Tuning a Helical Minibinder Against a Bacterial Aha1-Like Protein

Our target is a protein from the Bacillaceae, annotated as an Activator of Hsp90 ATPase homologue 1/2-like C-terminal domain-containing protein. The site is a largely hydrophobic helical surface, bordered by strands and loops that carry several lysines.

Here is the target sequence: MKEIQCYRFESEIEADIDLVFECLNKDQHVLKWNTQIIENHYDGAESDLKEGSMFTTRQKIGKKVYELQAVYSKYDPPFYAVVETKTKEGISRTEYILEILPEGTKFIANVTLIPSNWIYKLVTNMMKWSFKYVYDEQFNQYIEYIYQVEYERR

And here is our starting binder, 63 residues long: NNRLIRRLQGKIEANKAFVEALKIAKAAVGSGEIADSLQGIIEFVQDNIDMLEQLVAKIKAQQ

A model of the two together, with the target as the first chain:
Amino acid sequence: MKEIQCYRFESEIEADIDLVFECLNKDQHVLKWNTQIIENHYDGAESDLKEGSMFTTRQKIGKKVYELQAVYSKYDPPFYAVVETKTKEGISRTEYILEILPEGTKFIANVTLIPSNWIYKLVTNMMKWSFKYVYDEQFNQYIEYIYQVEYERR
Amino acid sequence: NNRLIRRLQGKIEANKAFVEALKIAKAAVGSGEIADSLQGIIEFVQDNIDMLEQLVAKIKAQQ
């Protein structure tokens, strides 16, 4: 089945691209701003992450805790990463695109779903406007966190 | 933020109505593979309701 476009976030962040990417993919940072992710379990050191690296992610979604299998299907720091997570509704794909700007970093996150079946496709299409508010909150927290880290490193 | 809270509550109510419709459909099917699939979908929609309710609570606590 073809992908469903669930959500897009776009912002110009007044921080260096290496910091923006680090806050996105290092657990010491991600676990502080992302309120859904409880912990991640990698097959090796986090410093060894590359294209094809698999991990298990434990996430609180609503009132339930799920343990999900994920993979970095693309990994090109600090510019590009794709994380694919296996869920009941399908494969959730988050694409991160980072570009250097004169005074910061252009940050883009694209969330898509490859649905498990046509029913999940219909349901997801009906609900994706609800996703906007939850995702907006998470990425606003991400940006606020980046600026907090930048302030603390001065 | 009252406008955002009202908007989120509208989304919550719509999703709750959808969950009720899904429960009726599951009951009509009874048991089997389709009913199990509908249960999974009900849980998916309920998770999203819970996330939206948590967001509303957070916004209200910040006021």

The binder meets the site with its first and second helices. In each round we mutate the baseline, meaning the best binder so far, and compare the variant with it. Every effect on binding you hear about comes from scoring a computed structure, with no experiment behind it.

Round one changes isoleucine 41 to lysine, in the second helix, and the variant scores far below the baseline. The isoleucine lies against the target's Ile119, Tyr120 and Val123. With lysine, the binder cannot be placed reliably, probably because this greasy patch offers nothing to offset a buried charge.

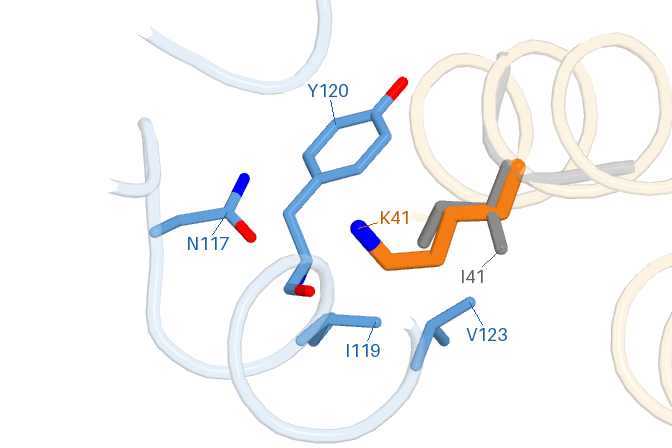
Isoleucine 41 to lysine, overlaid on the baseline pose, with the old side chain gray, the new one orange, and target residues including Ile119, Tyr120 and Val123 blue. Dashes in these pictures mark polar contacts in a single prediction; the discussion ignores those that don't recur across predictions.

Further along that helix, round two takes aspartate 47 to tyrosine. It ranks far worse. The aspartate touches the target's Ile61 and Tyr66 and hydrogen bonds to the latter. No dependable complex emerges for the variant, so we can only infer that a big ring suits this spot poorly.

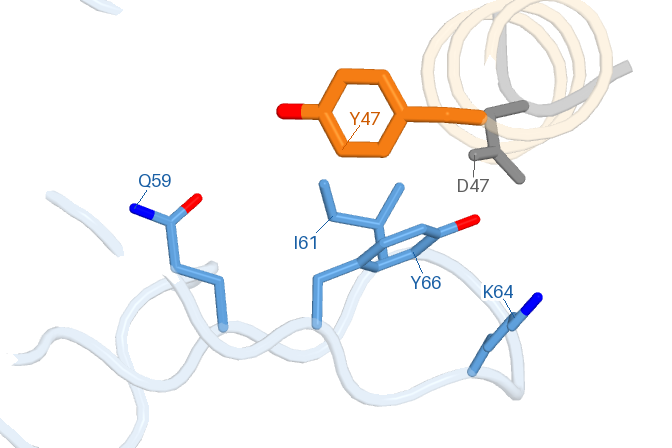
Aspartate 47 to tyrosine, beside target Ile61, Lys64 and Tyr66.

Round three, leucine 52 to arginine, is predicted to be very harmful. This second-helix leucine only grazes the target's Ser130, Tyr133 and Val134, yet replacing it leaves the binding mode uncertain. Lost contacts hardly explain that; perhaps a long, charged side chain cannot be accommodated here.

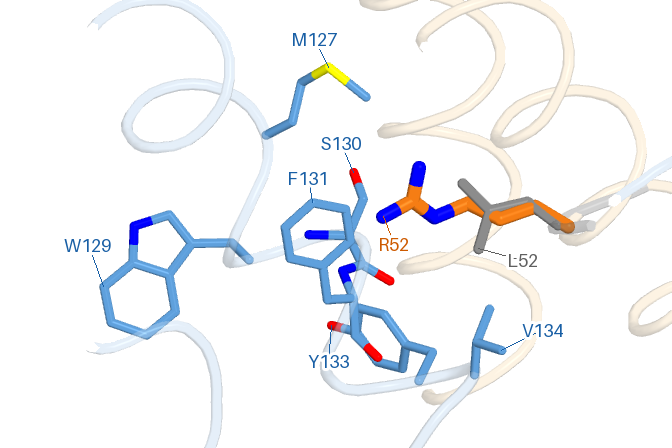
Leucine 52 to arginine, overlaid on the baseline pose near target Ser130, Tyr133 and Val134.

Round four pairs aspartate 47 to phenylalanine with lysine 58 to asparagine, and predicted affinity is much lower. The mutations remove the groups that hydrogen bond to target Tyr66 and form a salt bridge with target Glu137. We have no trustworthy structure, and cannot divide the blame.

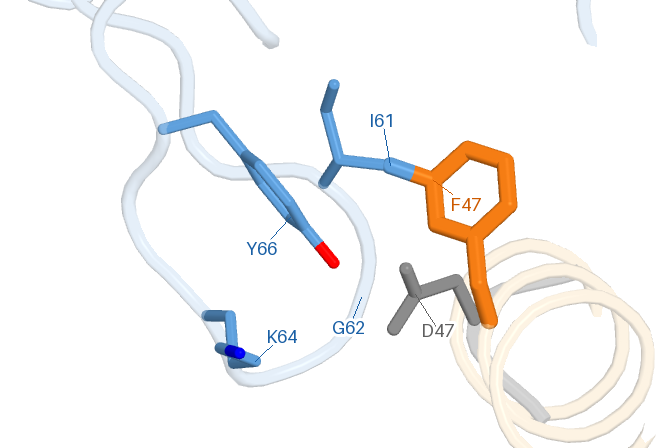
Aspartate 47 to phenylalanine, with target Ile61, Lys64 and Tyr66.

In round five we change phenylalanine 44 to leucine, which ranks worse. From the second helix, the ring reaches the target's Glu89, Tyr120, Val123, Met127 and Phe131. Leucine keeps only Glu89, and a new hydrogen bond from binder Ser37 to target Asn117 does not make up the difference. This pocket appears to need an aromatic ring's reach.

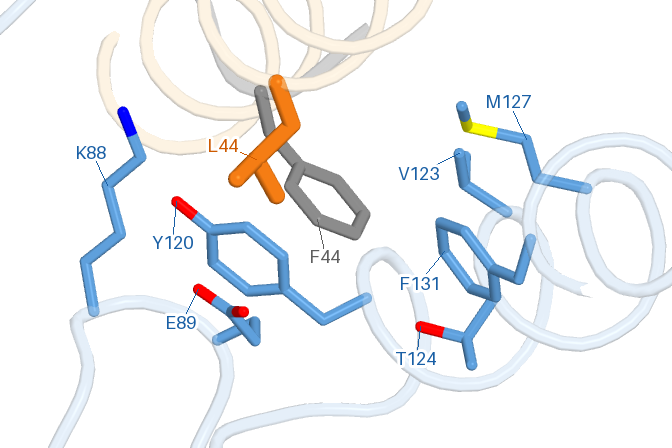
Phenylalanine 44 to leucine, among target Glu89, Tyr120, Met127 and Phe131.

Round six, glutamine 54 to leucine, scores about level with the baseline, which we keep. Glutamine hydrogen bonds to the backbone of Gly62, in a target loop, while leucine simply rests against that residue. The bond seems to be worth little, as is common where water can substitute.

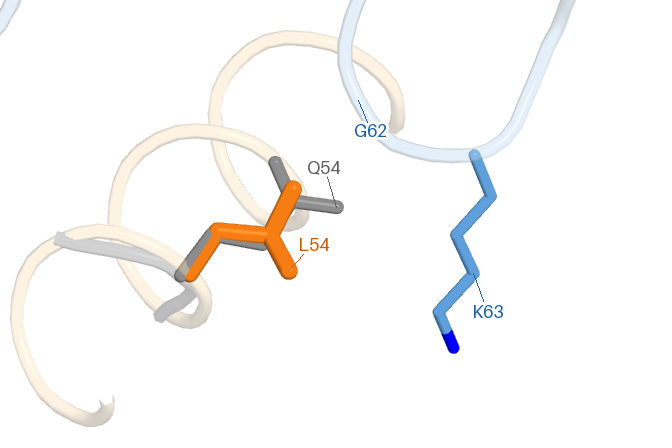
Glutamine 54 to leucine, next to target Gly62 and Lys63.

Round seven combines lysine 11 to alanine, in the first helix, with phenylalanine 44 to tyrosine. The pair scores above the baseline, and both are carried forward. Where the lysine leaned on target Tyr133, alanine touches Trp129. The tyrosine keeps most of the old ring's partners, giving up target Phe131 but adding a hydrogen bond to Thr124. A satisfied hydroxyl could help, as could a smaller, uncharged residue among aromatic rings; this round cannot separate them.

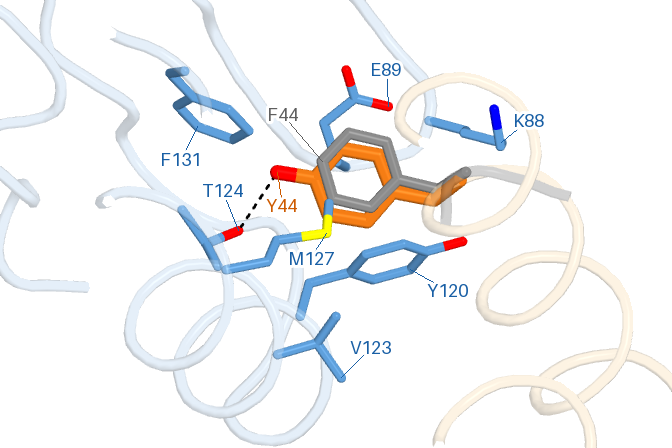
Phenylalanine 44 to tyrosine, among target Tyr120, Thr124, Met127 and Phe131.

Round eight takes isoleucine 59 to lysine, near the end of the second helix. Predicted affinity is higher, and this becomes the baseline. The isoleucine has no consistent partner, whereas lysine forms a salt bridge with target Glu137, a plausible source of the gain. On the first helix, Ala14 now meets target Trp129, and contacts seen in the starting design return: binder Arg7 against target Tyr133, and binder Asn15 bonded to target Ser130.

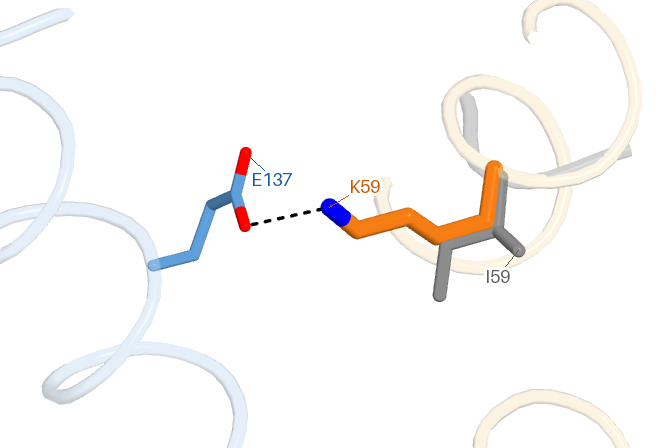
Isoleucine 59 to lysine, with target Glu137.

Round nine changes aspartate 47 to leucine, and the result is far inferior by the score. In this baseline, the aspartate has a salt bridge to target Lys88 as well as its hydrogen bond to Tyr66. Leucine still touches Ile61 and Tyr66 but can make neither polar interaction. Binder Glu43 switches from target Lys64 to Lys88, and binder Asn15 loses its hydrogen bond. Packing alone seems insufficient at position 47.

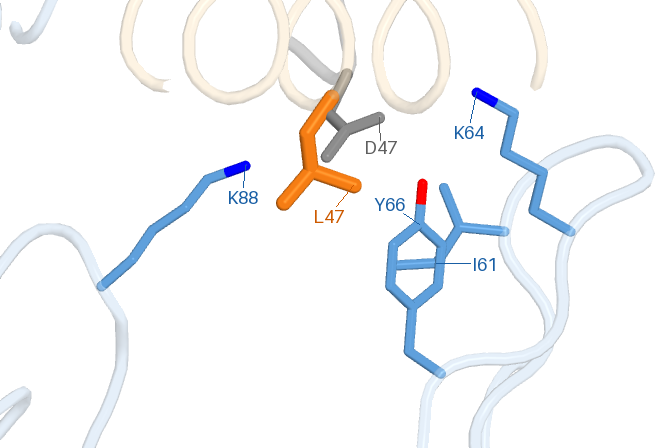
Aspartate 47 to leucine, with target Ile61, Lys64, Tyr66 and Lys88.

In round ten, lysine 59 to leucine ranks worse. The salt bridge to target Glu137 disappears, along with the bond from binder Asn15 to target Ser130. Leucine, like isoleucine before it, finds no lasting contact, which supports the idea that charge is what counts here.

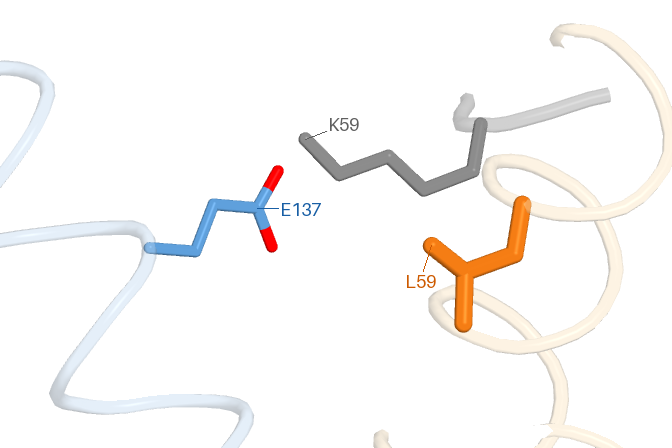
Lysine 59 to leucine, with target Glu137.

Round eleven, aspartate 47 to valine, is predicted to be harmful. Valine stays against target Ile61 and Tyr66 without the hydrogen bond or the Lys88 salt bridge, and binder Asn15, Glu43 and Asp50 also lose contacts. The penalty is milder than with leucine, so extra bulk may compound the cost of losing the carboxylate.

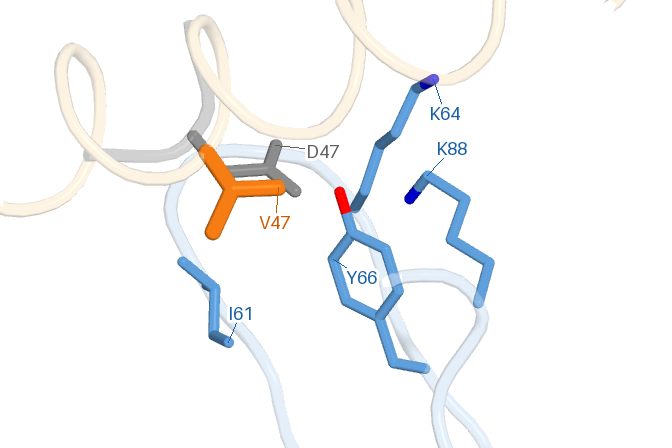
Aspartate 47 to valine, near target Ile61, Tyr66 and Lys88.

Round twelve brings leucine 8 to glutamine together with tyrosine 44 to tryptophan. Predicted affinity is essentially unchanged, and neither is kept. Glutamine, on the first helix, lies against target Tyr133 as leucine does. Tryptophan hydrogen bonds to target Glu89 in place of Thr124, and reaches Phe131. Elsewhere, binder Phe18, Ile34 and Ser37 gain contacts while Gly40, Glu43 and Asp47 lose polar ones, so the changes may simply cancel.

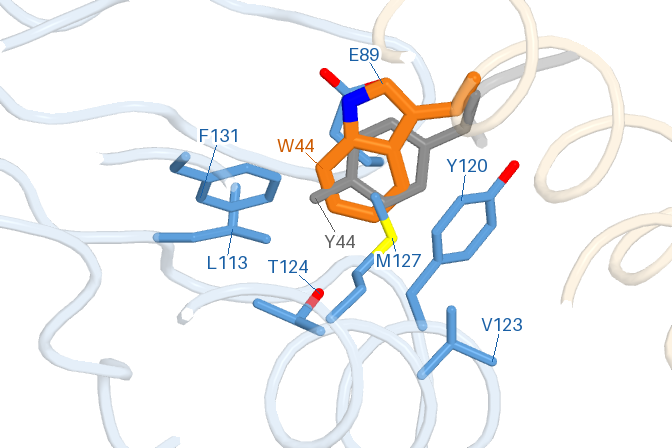
Tyrosine 44 to tryptophan, among target Glu89, Tyr120, Thr124 and Phe131.

Round thirteen joins asparagine 48 to histidine with leucine 52 to arginine, and scores far below the baseline. Asn48 sits against target Met127 and Phe131 and hydrogen bonds to Ser130, while Leu52 now rests on target Tyr133. The variant has no convincing placement. Since the arginine was very damaging alone in round three, we learn little about the histidine.

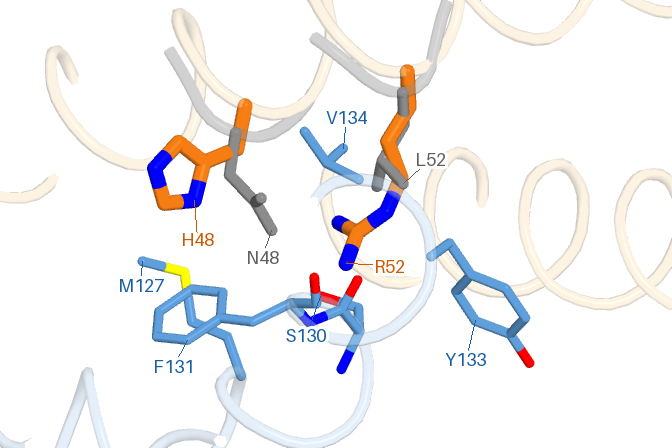
Asparagine 48 to histidine and leucine 52 to arginine, overlaid on the baseline pose near target Met127, Ser130, Phe131 and Tyr133.

Round fourteen makes aspartate 47 to phenylalanine on its own. It ranks far worse. The ring touches target Ile61 and Tyr66, but the aspartate's hydrogen bond and salt bridge are gone, and binder Glu43 again moves from target Lys64 to Lys88. As with leucine, a large hydrophobe looks mismatched to this lysine-rich edge.

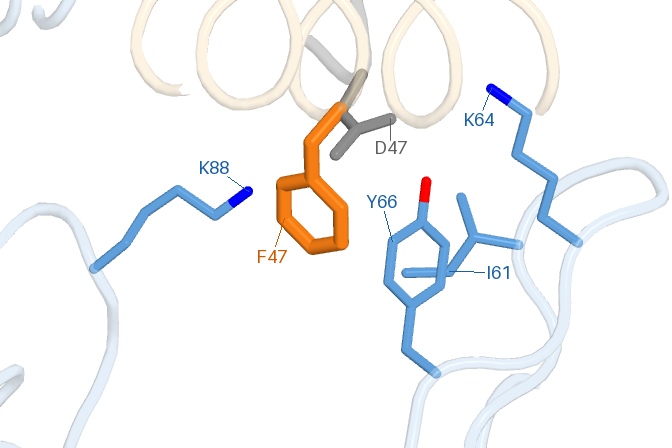
Aspartate 47 to phenylalanine, beside target Ile61, Lys64, Tyr66 and Lys88.

For round fifteen we have leucine 8 to phenylalanine and glycine 40 to tyrosine, and predicted affinity is much lower. Phenylalanine keeps the contact with target Tyr133, though binder Leu4 loses it. In the second helix, the glycine's backbone hydrogen bond to target Tyr120 gives way to a ring lying against target Lys88, which no longer pairs with binder Asp47. Crowding at either position could be responsible.

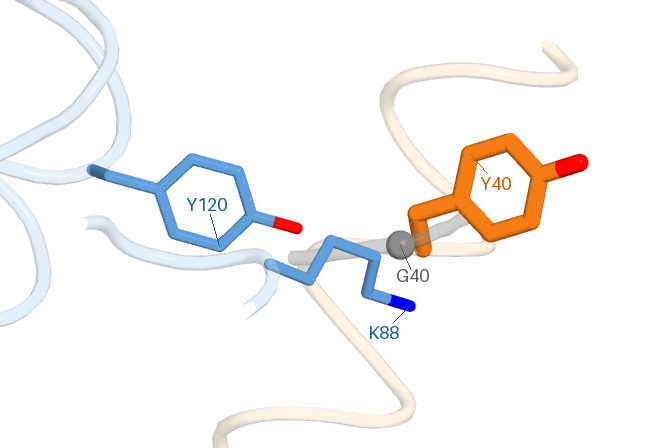
Glycine 40 to tyrosine, with target Lys88 and Tyr120.

Round sixteen, aspartate 50 to serine plus leucine 55 to proline, is far inferior by the score. Serine holds on to target Gly62 but not Lys63. The leucine lies against target Tyr133 and Glu137, whereas proline scarcely brushes Tyr133, and neighbouring binder Gln54 lets go of Gly62. Proline's tendency to disrupt helices makes it a suspect, but it is not tested alone.

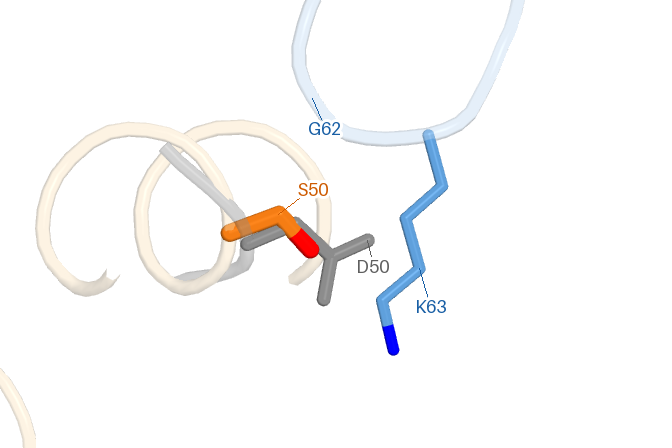
Aspartate 50 to serine, next to target Gly62 and Lys63.

Round seventeen changes isoleucine 41 to alanine. It ranks better and becomes the baseline. Alanine keeps target Val123 and gives up Ile119 and Tyr120. Around it, though, binder Leu22 reaches Val123, and binder Ser37 meets Ile119 and hydrogen bonds to target Asn117. The smaller side chain may let this end of the binder settle closer. The links from binder Gly40 to target Tyr120 and binder Asp47 to target Lys88 are lost, so neither appears indispensable.

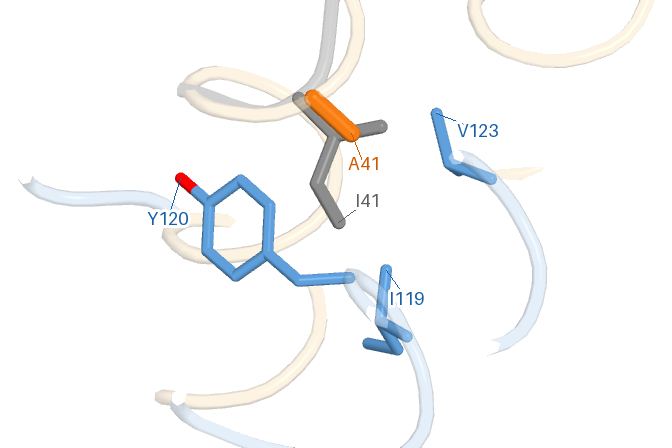
Isoleucine 41 to alanine, with target Ile119, Tyr120 and Val123.

In round eighteen, leucine 8 to methionine is predicted to be harmless but no help, so leucine stays. Both side chains rest on target Tyr133, suggesting that this contact does not depend on an exact shape.

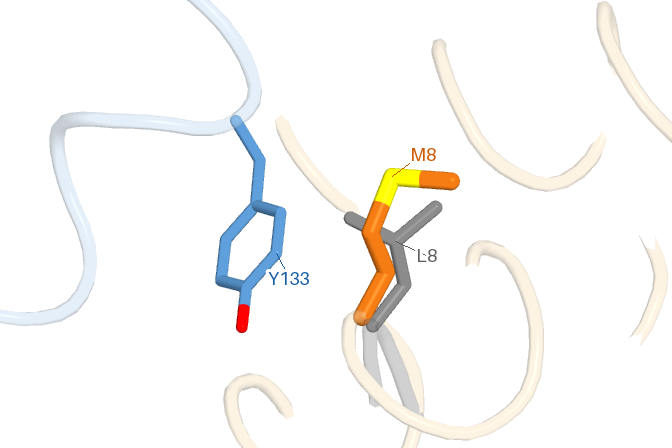
Leucine 8 to methionine, beside target Tyr133.

Round nineteen takes alanine 11 to asparagine, which scores below the baseline. Asparagine trades the contact with target Trp129 for a hydrogen bond to Ser130. Meanwhile binder Arg7, Ala14 and Asn48 come away from target Tyr133, Trp129 and Phe131, respectively. The new bond apparently cannot repay the lost packing against those rings.

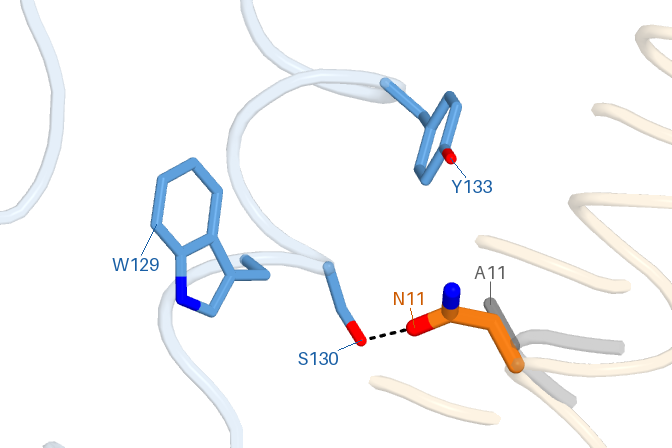
Alanine 11 to asparagine, near target Trp129, Ser130 and Tyr133.

That leaves the design from round seventeen as our best, ranking far better than the start. It carries lysine 11 to alanine, isoleucine 41 to alanine, phenylalanine 44 to tyrosine and isoleucine 59 to lysine.

Here is its sequence: NNRLIRRLQGAIEANKAFVEALKIAKAAVGSGEIADSLQGAIEYVQDNIDMLEQLVAKKKAQQ

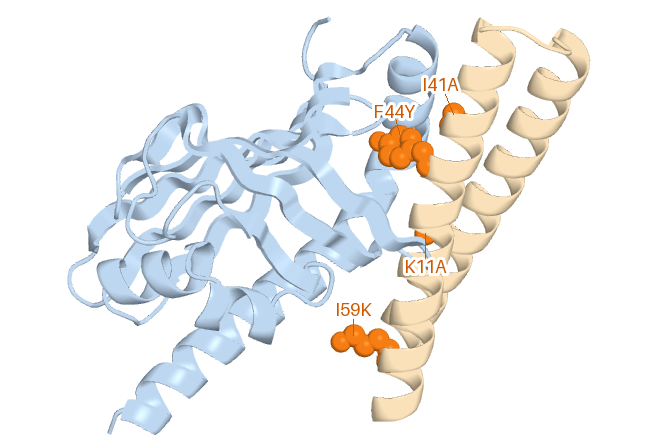
The whole final complex, with the target pale blue, the binder pale orange, and side chains that differ from the start as orange spheres.

So what does this target want? On the binder's second helix, the predictions favor an aromatic residue at position 44, with tyrosine able to bond to target Thr124, and a small alanine at 41, facing target Val123. They favor aspartate at 47, bonded to target Tyr66, over every replacement tried, and lysine at 59, joining binder Lys58 at target Glu137. On the first helix, they prefer alanine to asparagine at 11, against target Trp129, while position 8 accepts leucine or methionine against target Tyr133.

The predictions argue against lysine at 41, arginine at 52, leucine at 44 or 59, and hydrophobic residues at 47, especially large ones. Tyrosine at 40 and proline at 55 are also suspect, though that evidence comes only from paired mutations. Overall, they favor a close fit along the target's hydrophobic helical surface, with complementary charges at its edges.